# Shaping a nanobody against an Acetobacter ABM domain

The surface this nanobody covers on its target, an ABM domain-containing protein from Acetobacter, combines a helical face, a strand and the loop leading into that strand. It presents hydrophobic side chains, exposed backbone and scattered charges.

Target sequence: MSEEITVVAFVKAKPGAEQQVADAMKGCVAPTRQEAGNLSYVPQKDQDDPQTFVFVERWVSRQSLNEHMETPHFKAMIASVQDLLDAPVTVHVLKPLAGV

Starting nanobody: QVQLVESGGGLVQAGGSLRLSCAVSGRTSSVYAVGWFRQAPGKEREFVAGITWKGGSTYVADSAKGRFTISRDNAKNSVYLQMDSLKPEDTALYYCAAVAIRLGNLEETFRLIDYWGQGTQVTVSS

The two are predicted to dock like this:
Amino acid sequence: MSEEITVVAFVKAKPGAEQQVADAMKGCVAPTRQEAGNLSYVPQKDQDDPQTFVFVERWVSRQSLNEHMETPHFKAMIASVQDLLDAPVTVHVLKPLAGV
Amino acid sequence: QVQLVESGGGLVQAGGSLRLSCAVSGRTSSVYAVGWFRQAPGKEREFVAGITWKGGSTYVADSAKGRFTISRDNAKNSVYLQMDSLKPEDTALYYCAAVAIRLGNLEETFRLIDYWGQGTQVTVSS
């Protein structure tokens, strides 16, 4: 279990594209949760900034995240939002700080 | 939709130089980085160099370090690969590539390519 990771991915929609981005992110949920390496996968919206969405994810390993990014459902979600974003998607791959 | 159009390939003698250009057009607000790959006949495609679209941070693969320089011109939405001291083993089809996802360092980021160009041929004669 020392290989488990938390992932936070920031997605910033263009003004007016927020619902389309949200729908695309939601469409990726079910197939992602069927992946053997996925422990949780939750798209969320920022309560103060309507343009900001965040995936909060847990994976069994970095390798399982790498495999996820090669899946057709991930690629399809990215392709569907490419013209709707105000910034590149930023992915942070995280582990707890020591001693917490 | 992001489009990548390469130019500047051609035939050059060993020891010579070429400058490749990649024109980036379309809806580029989601582009994080642009880079170059190459594929020699019978070989797998390999990463050559990359540059972040806004920050200008660069990475050059070991096989090209010291001989190739990557740069960008924000006003022209273009990325350049300056290739100096060319060798016959540099002969390959060179592709421009763009990524929409920042993941780790620049080399790791280029594991997931969102857009590819058509390629431009570089041939280095001995």
């Amino acid at each position: 279990m020392s290989e488990e990771i938390t992932v936070v991915a920031f997605v910033k929609a263009k003004p007016g594209a927020e619902q389309q981005v949200a729908d695309a992110m939601k469409g990726c949920v079910a197939p992602t949760r069927q992946e053997a390496g996925n422990l949780s996968y939750v798209p969320q919206k920022d309560q103060d900034d309507p343009q900001t969405f965040v995936f909060v994810e847990r994976w069994v390993s970095r390798q399982s995240l790498n495999e996820h990014m090669e899946t057709p459902h991930f690629k399809a979600m990215i392709a569907s939002v490419q013209d709707l974003l105000d910034a590149p998607v930023t992915v942070h791959v995280l582990k707890p700080l020591a001693g917490v | 939709q992001v489009q990548l159009v390469e130019s500047g390939g051609g035939l050059v003698q060993a020891g010579g130089s070429l400058r490749l250009s990649c024109a980036v057009s379309g809806r580029t607000s989601s582009v994080y980085a642009v880079g170059w790959f190459r594929q020699a006949p019978g070989k797998e495609r390999e990463f050559v160099a990359g540059i972040t679209w806004k920050g200008g941070s660069t990475y050059v693969a070991d096989s090209a370090k010291g001989r190739f320089t990557i740069s960008r011109d924000n006003a022209k939405n273009s990325v350049y690969l300056q290739m100096d001291s060319l060798k016959p083993e540099d002969t390959a089809l060179y592709y421009c590539a763009a990524v929409a996802i920042r993941l780790g360092n620049l080399e790791e980021t280029f594991r997931l390519i969102d857009y590819w160009g058509q390629g431009t041929q570089v041939t280095v004669s001995s």

Numbering runs sequentially along each chain, without an antibody scheme. The nanobody's CDR3 lies along target strand residues Thr90 and Val91 and against the helices, while CDR1 meets the loop from Asp83 to Pro88. Every structure, and every gain, loss or tie, is a computational estimate rather than a measurement. Each step mutates the current lead, the best design so far.

## Step 1: L103G

Applied to the starting design, L103G is predicted to disfavor binding strongly. Leu103 in CDR3 packs against the target's Met69 and Val91; with glycine, no reliable binding pose emerges. Removing the side chain probably leaves this hydrophobic patch uncovered and loosens the loop.

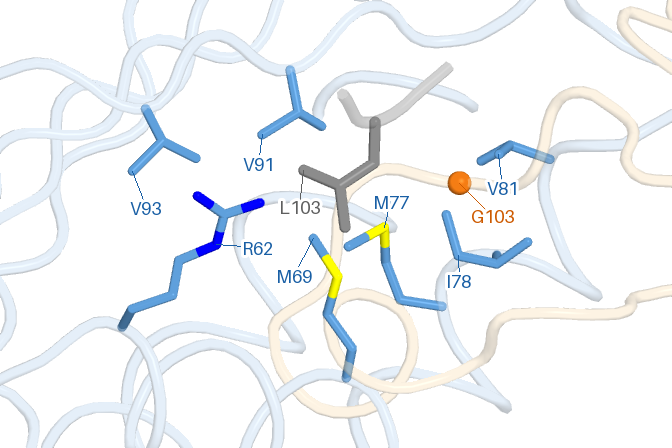
L103G laid onto the earlier pose near target Met69 and Val91, with the old side chain gray, the new residue orange and target residues blue. In every panel, a dashed line is a polar contact in that particular model; the description keeps to bonds found in a majority of the models.

## Step 2: Y32S

The Y32S variant is predicted to be a much weaker binder than the current lead. Tyr32 in CDR1 rests on the target's Pro88, and without it the complex cannot be modelled confidently. Aromatic rings stack well on proline, a contact serine is probably too small to replace.

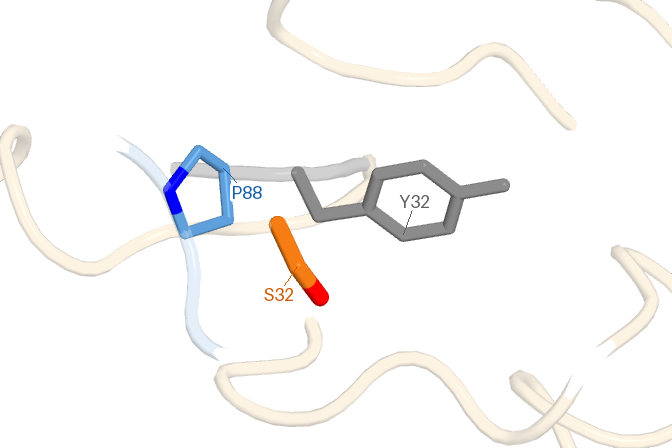
Y32S beside target Pro88.

## Step 3: S29Y

S29Y yields a far looser binder in the prediction. Ser29 in CDR1 hydrogen-bonds to the backbone of target Leu85, whereas the tyrosine variant finds no convincing pose. A rigid, bulky ring may fit poorly against this loop.

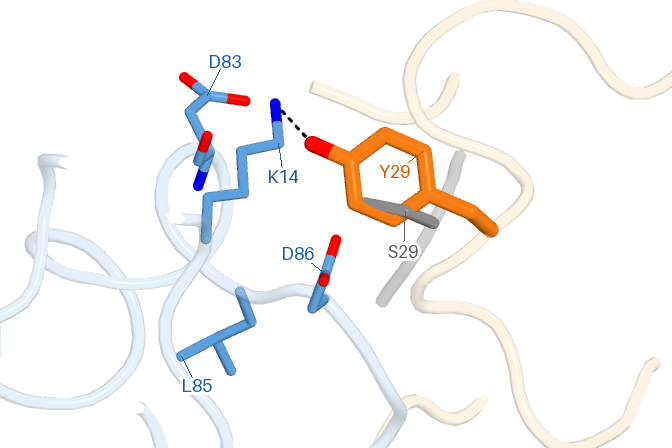
S29Y near target Lys14, Leu85 and Asp86.

## Step 4: L112E/Y115D

For predicted binding, L112E/Y115D is highly detrimental. In CDR3, Leu112 packs on target Met69, and Tyr115 both lies against and hydrogen-bonds to target Gln82. With acids in their place, the pose becomes uncertain. Lost packing and the cost of burying charge are plausible causes, but neither mutation can be singled out.

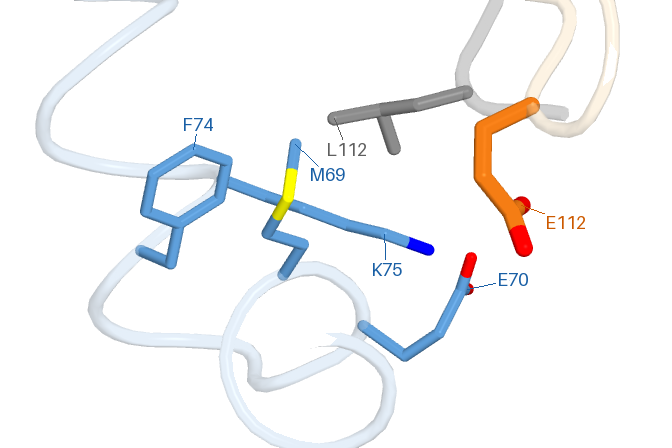
L112E near target Met69, Glu70, Phe74 and Lys75.

## Step 5: V31A

Placed in the current lead, V31A appears very unfavorable to modelled binding. Val31 in CDR1 only grazes target Pro88, yet the alanine variant has no dependable pose. So faint a contact does not explain the loss; perhaps valine supports the shape of CDR1.

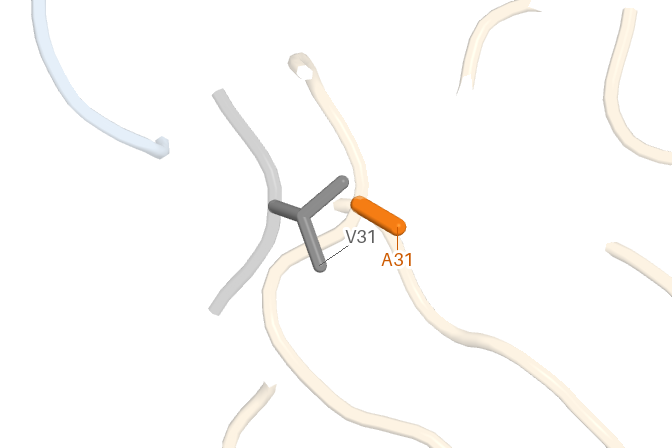
V31A, with no target residue close enough to draw.

## Step 6: R102E

R102E is expected to leave the nanobody about as able to bind. Arg102 in CDR3 pairs its backbone with those of target Val89 and Val91 and packs on Thr90. Glutamate keeps all this and adds a hydrogen bond to Thr90, while binder Leu112 picks up target Glu70. Backbone pairing probably explains why charge matters so little here. Arg102 stays.

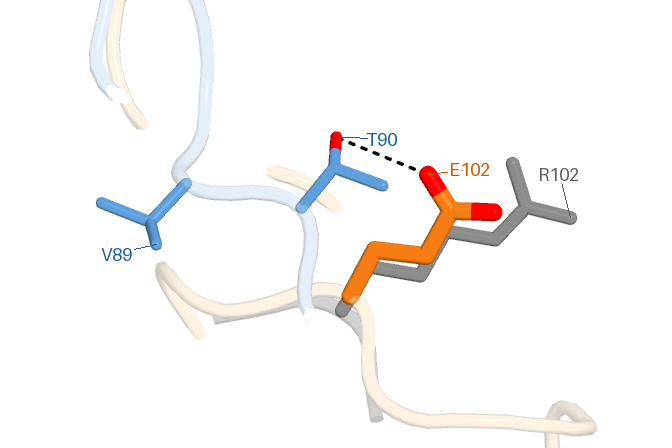
R102E beside target Val89 and Thr90.

## Step 7: L103I

Applied to the current lead, L103I is predicted to favor binding strongly. Leucine touches target Met69 and Val91, whereas isoleucine packs on Val91 and Val93, farther along the strand. Its beta-branched shape suits an extended backbone and may fit these valines more closely. This variant becomes the current lead.

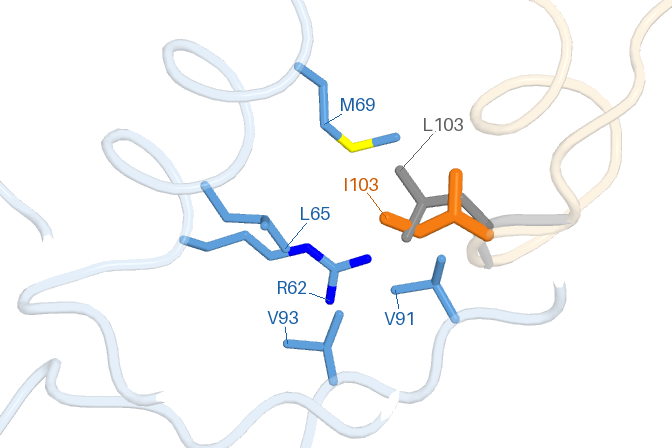
L103I near target Met69, Val91 and Val93.

## Step 8: D114E/Y115N

Set against the new lead, D114E/Y115N is a weaker binder by prediction. In that lead, CDR3 residues Asp114 and Tyr115 both hydrogen-bond to target Gln82. Glu114 lies against target Lys75 instead, and Asn115 scarcely reaches Gln82. Releasing this glutamine is a likely cost, though the mutations cannot be separated.

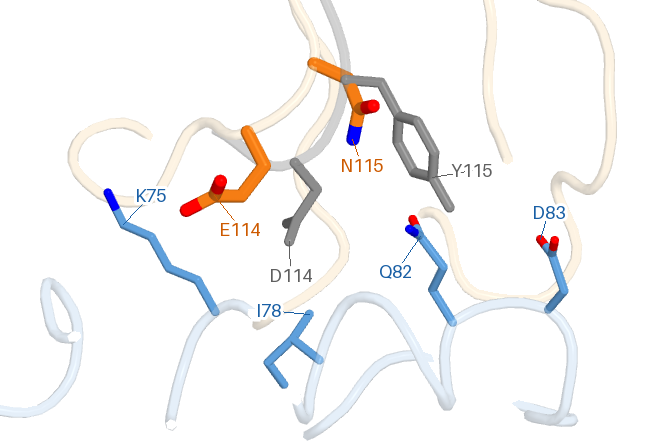
D114E/Y115N near target Lys75, Ile78, Gln82 and Asp83.

## Step 9: R111N/D114Y

R111N/D114Y yields a looser modelled binder. CDR3 position 111 trades a glancing contact with target Asn66 for one with Glu70. Tyr114 packs on target Ile78 but gives up aspartate's hydrogen bond to Gln82. This again hints that Gln82 matters, although R111N could also contribute.

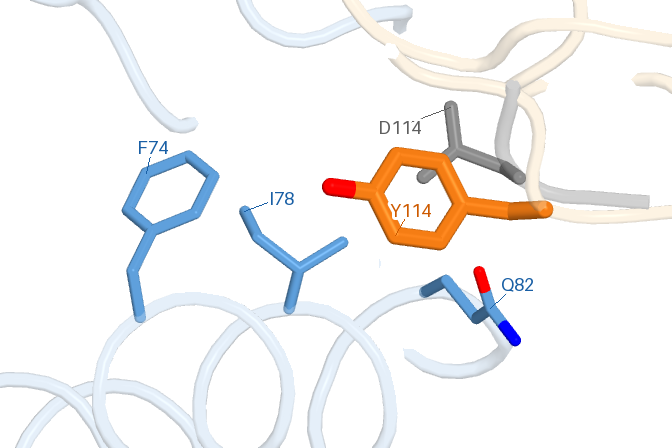
D114Y near target Phe74, Ile78 and Gln82.

## Step 10: T109S

As far as predicted binding goes, T109S is beneficial. Neither threonine nor serine at this CDR3 position touches the target steadily, so contacts do not account for the gain. Dropping a methyl group might let the loop settle differently. T109S joins L103I in the current lead.

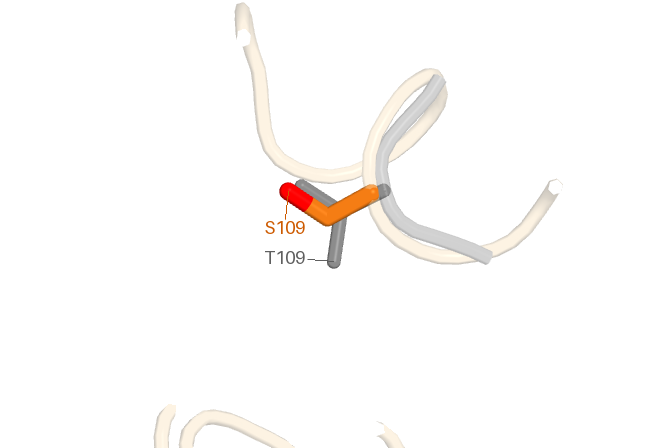
T109S, with no target residue within drawing range.

## Step 11: S29R

In the current lead, S29R seems inconsequential for computed binding. Ser29 hydrogen-bonds to the target's Leu85 backbone and packs on Asp86; arginine merely brushes Asp86, Ala87 and Pro88. Meanwhile, binder Arg27 gains a hydrogen bond to the Leu85 backbone and a salt bridge with Asp86, which may compensate. Flexible arginine is tolerated where tyrosine was not, but the lead is unchanged.

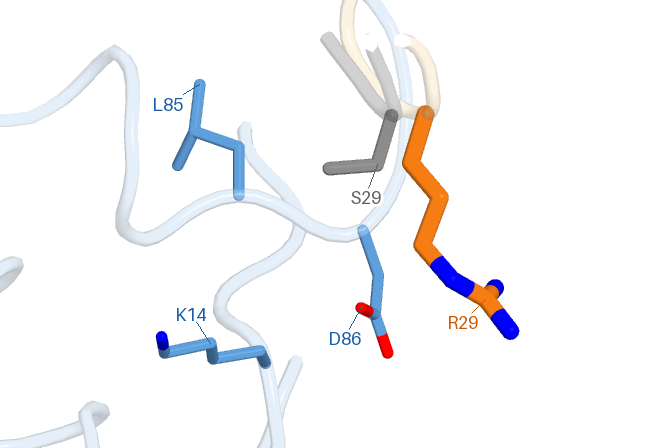
S29R near target Lys14, Leu85 and Asp86.

## Step 12: S29R/D114S

S29R/D114S is expected to leave the nanobody better able to bind. Arg29 gives up serine's bond to target Leu85 but now forms a salt bridge with Asp86. Ser114 engages target Gln82 through its backbone as well as its side chain, extending aspartate's hydrogen bonding.

Elsewhere, binder Arg27 leaves target Asp83 for Lys14 and the Leu85 backbone, framework Gln1 packs on Asp83, and Tyr115 loses a hydrogen bond to Gln82. Since S29R alone was neutral, D114S appears to make the difference, by itself or in cooperation with Arg29. Both mutations are carried forward.

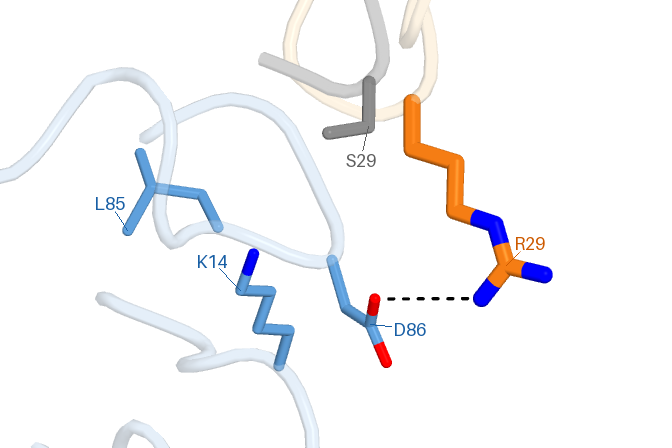
S29R from the double mutant, near target Lys14, Leu85 and Asp86.

## Step 13: R102E

Applied to this newer lead, R102E is predicted to be binding-neutral. Glutamate preserves arginine's backbone pairing with target Val89 and Val91 and its packing on Thr90. The main chain again seems to do the work, and Arg102 is retained.

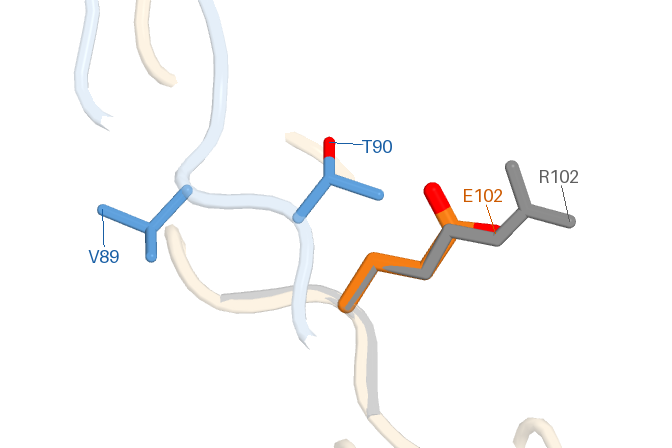
R102E next to target Val89 and Thr90.

## Step 14: I103N

The I103N variant is computed to be a weaker binder than the current lead. Ile103 by now covers target Met69, Val91 and Val93, while asparagine reaches only Met69. The salt bridge from binder Glu108 to target Arg62 also disappears. A polar amide is probably a poor partner for the valines, so isoleucine stays.

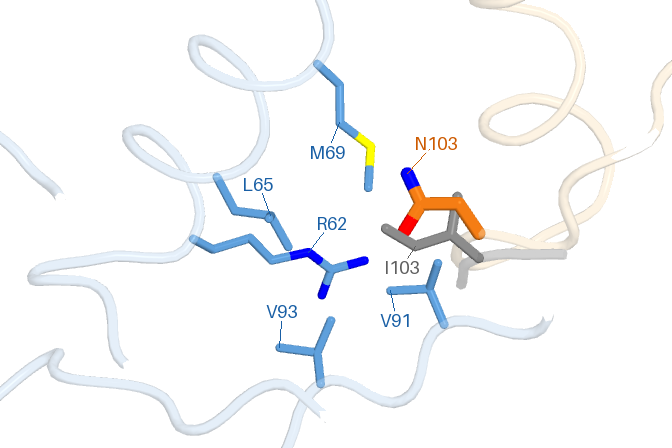
I103N near target Arg62, Met69, Val91 and Val93.

## Step 15: R27E

R27E yields a binder predicted to match the current lead. Arg27 in CDR1 sits against the like charge of target Lys14, but hydrogen-bonds to the Leu85 backbone and forms a salt bridge with Asp86. Glutamate exchanges these for a salt bridge with Lys14. The trade seems roughly even, and Arg27 remains.

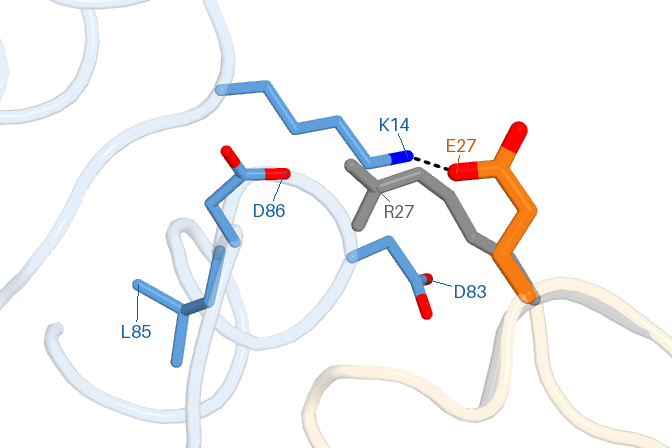
R27E near target Lys14, Asp83, Leu85 and Asp86.

## Step 16: V31A/Y32G

For modelled binding, V31A/Y32G is severely detrimental. Binder Val31 skims target Pro88 and Tyr32 packs on it; with both trimmed, no trustworthy pose remains. This agrees with the earlier losses from shrinking either residue, though their shares here are unknown.

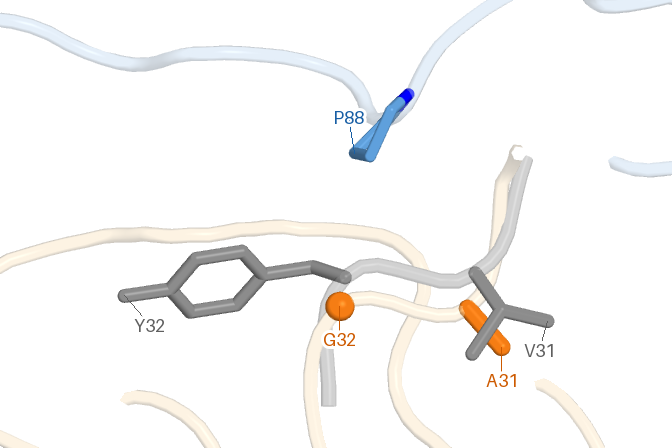
V31A/Y32G beside target Pro88.

## The final design

The best design comes from step 12 and carries S29R/L103I/T109S/D114S. Its interface is modelled with confidence, and it is predicted to bind far better than the starting nanobody.

Final nanobody: QVQLVESGGGLVQAGGSLRLSCAVSGRTRSVYAVGWFRQAPGKEREFVAGITWKGGSTYVADSAKGRFTISRDNAKNSVYLQMDSLKPEDTALYYCAAVAIRIGNLEESFRLISYWGQGTQVTVSS

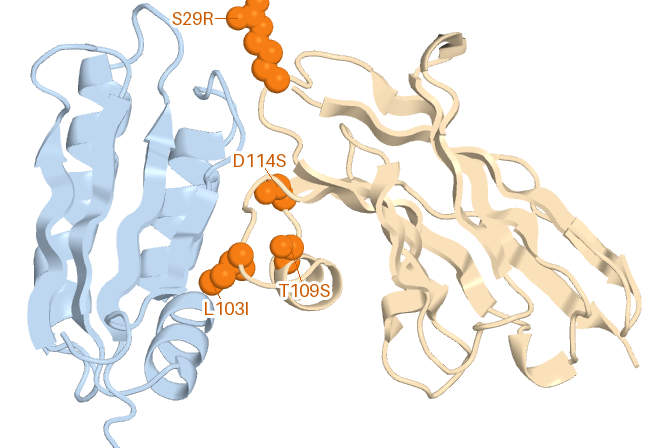
The final complex, with the target pale blue, the nanobody pale orange and side chains that differ from the start as orange spheres.

## What this target wants

The predictions favor a CDR3 that pairs its backbone with target Val89 and Val91 and covers the adjacent hydrophobic surface. Binder position 103 does best with isoleucine against target Met69, Val91 and Val93, while Ile101 and Leu112 cover target Phe74 and Ile78. Position 102 accepts either charge. Target Gln82 appears to want hydrogen-bonding partners, supplied by a small serine at 114 alongside Tyr115. Binder Glu108 pairs with target Arg62, and serine is preferred to threonine at 109 for reasons the contacts leave open.

In CDR1, the predictions favor keeping Val31 and the aromatic Tyr32 by target Pro88. Arg29, combined with Ser114, suits target Asp86, and position 27 can be arginine or glutamate because partners of both charges lie nearby.

They argue against glycine or asparagine at 103, tyrosine at 29, and the smaller residues tried at 31 and 32. Also disfavored are acids placed together at 112 and 115, and the paired mutations that pull position 114 away from target Gln82.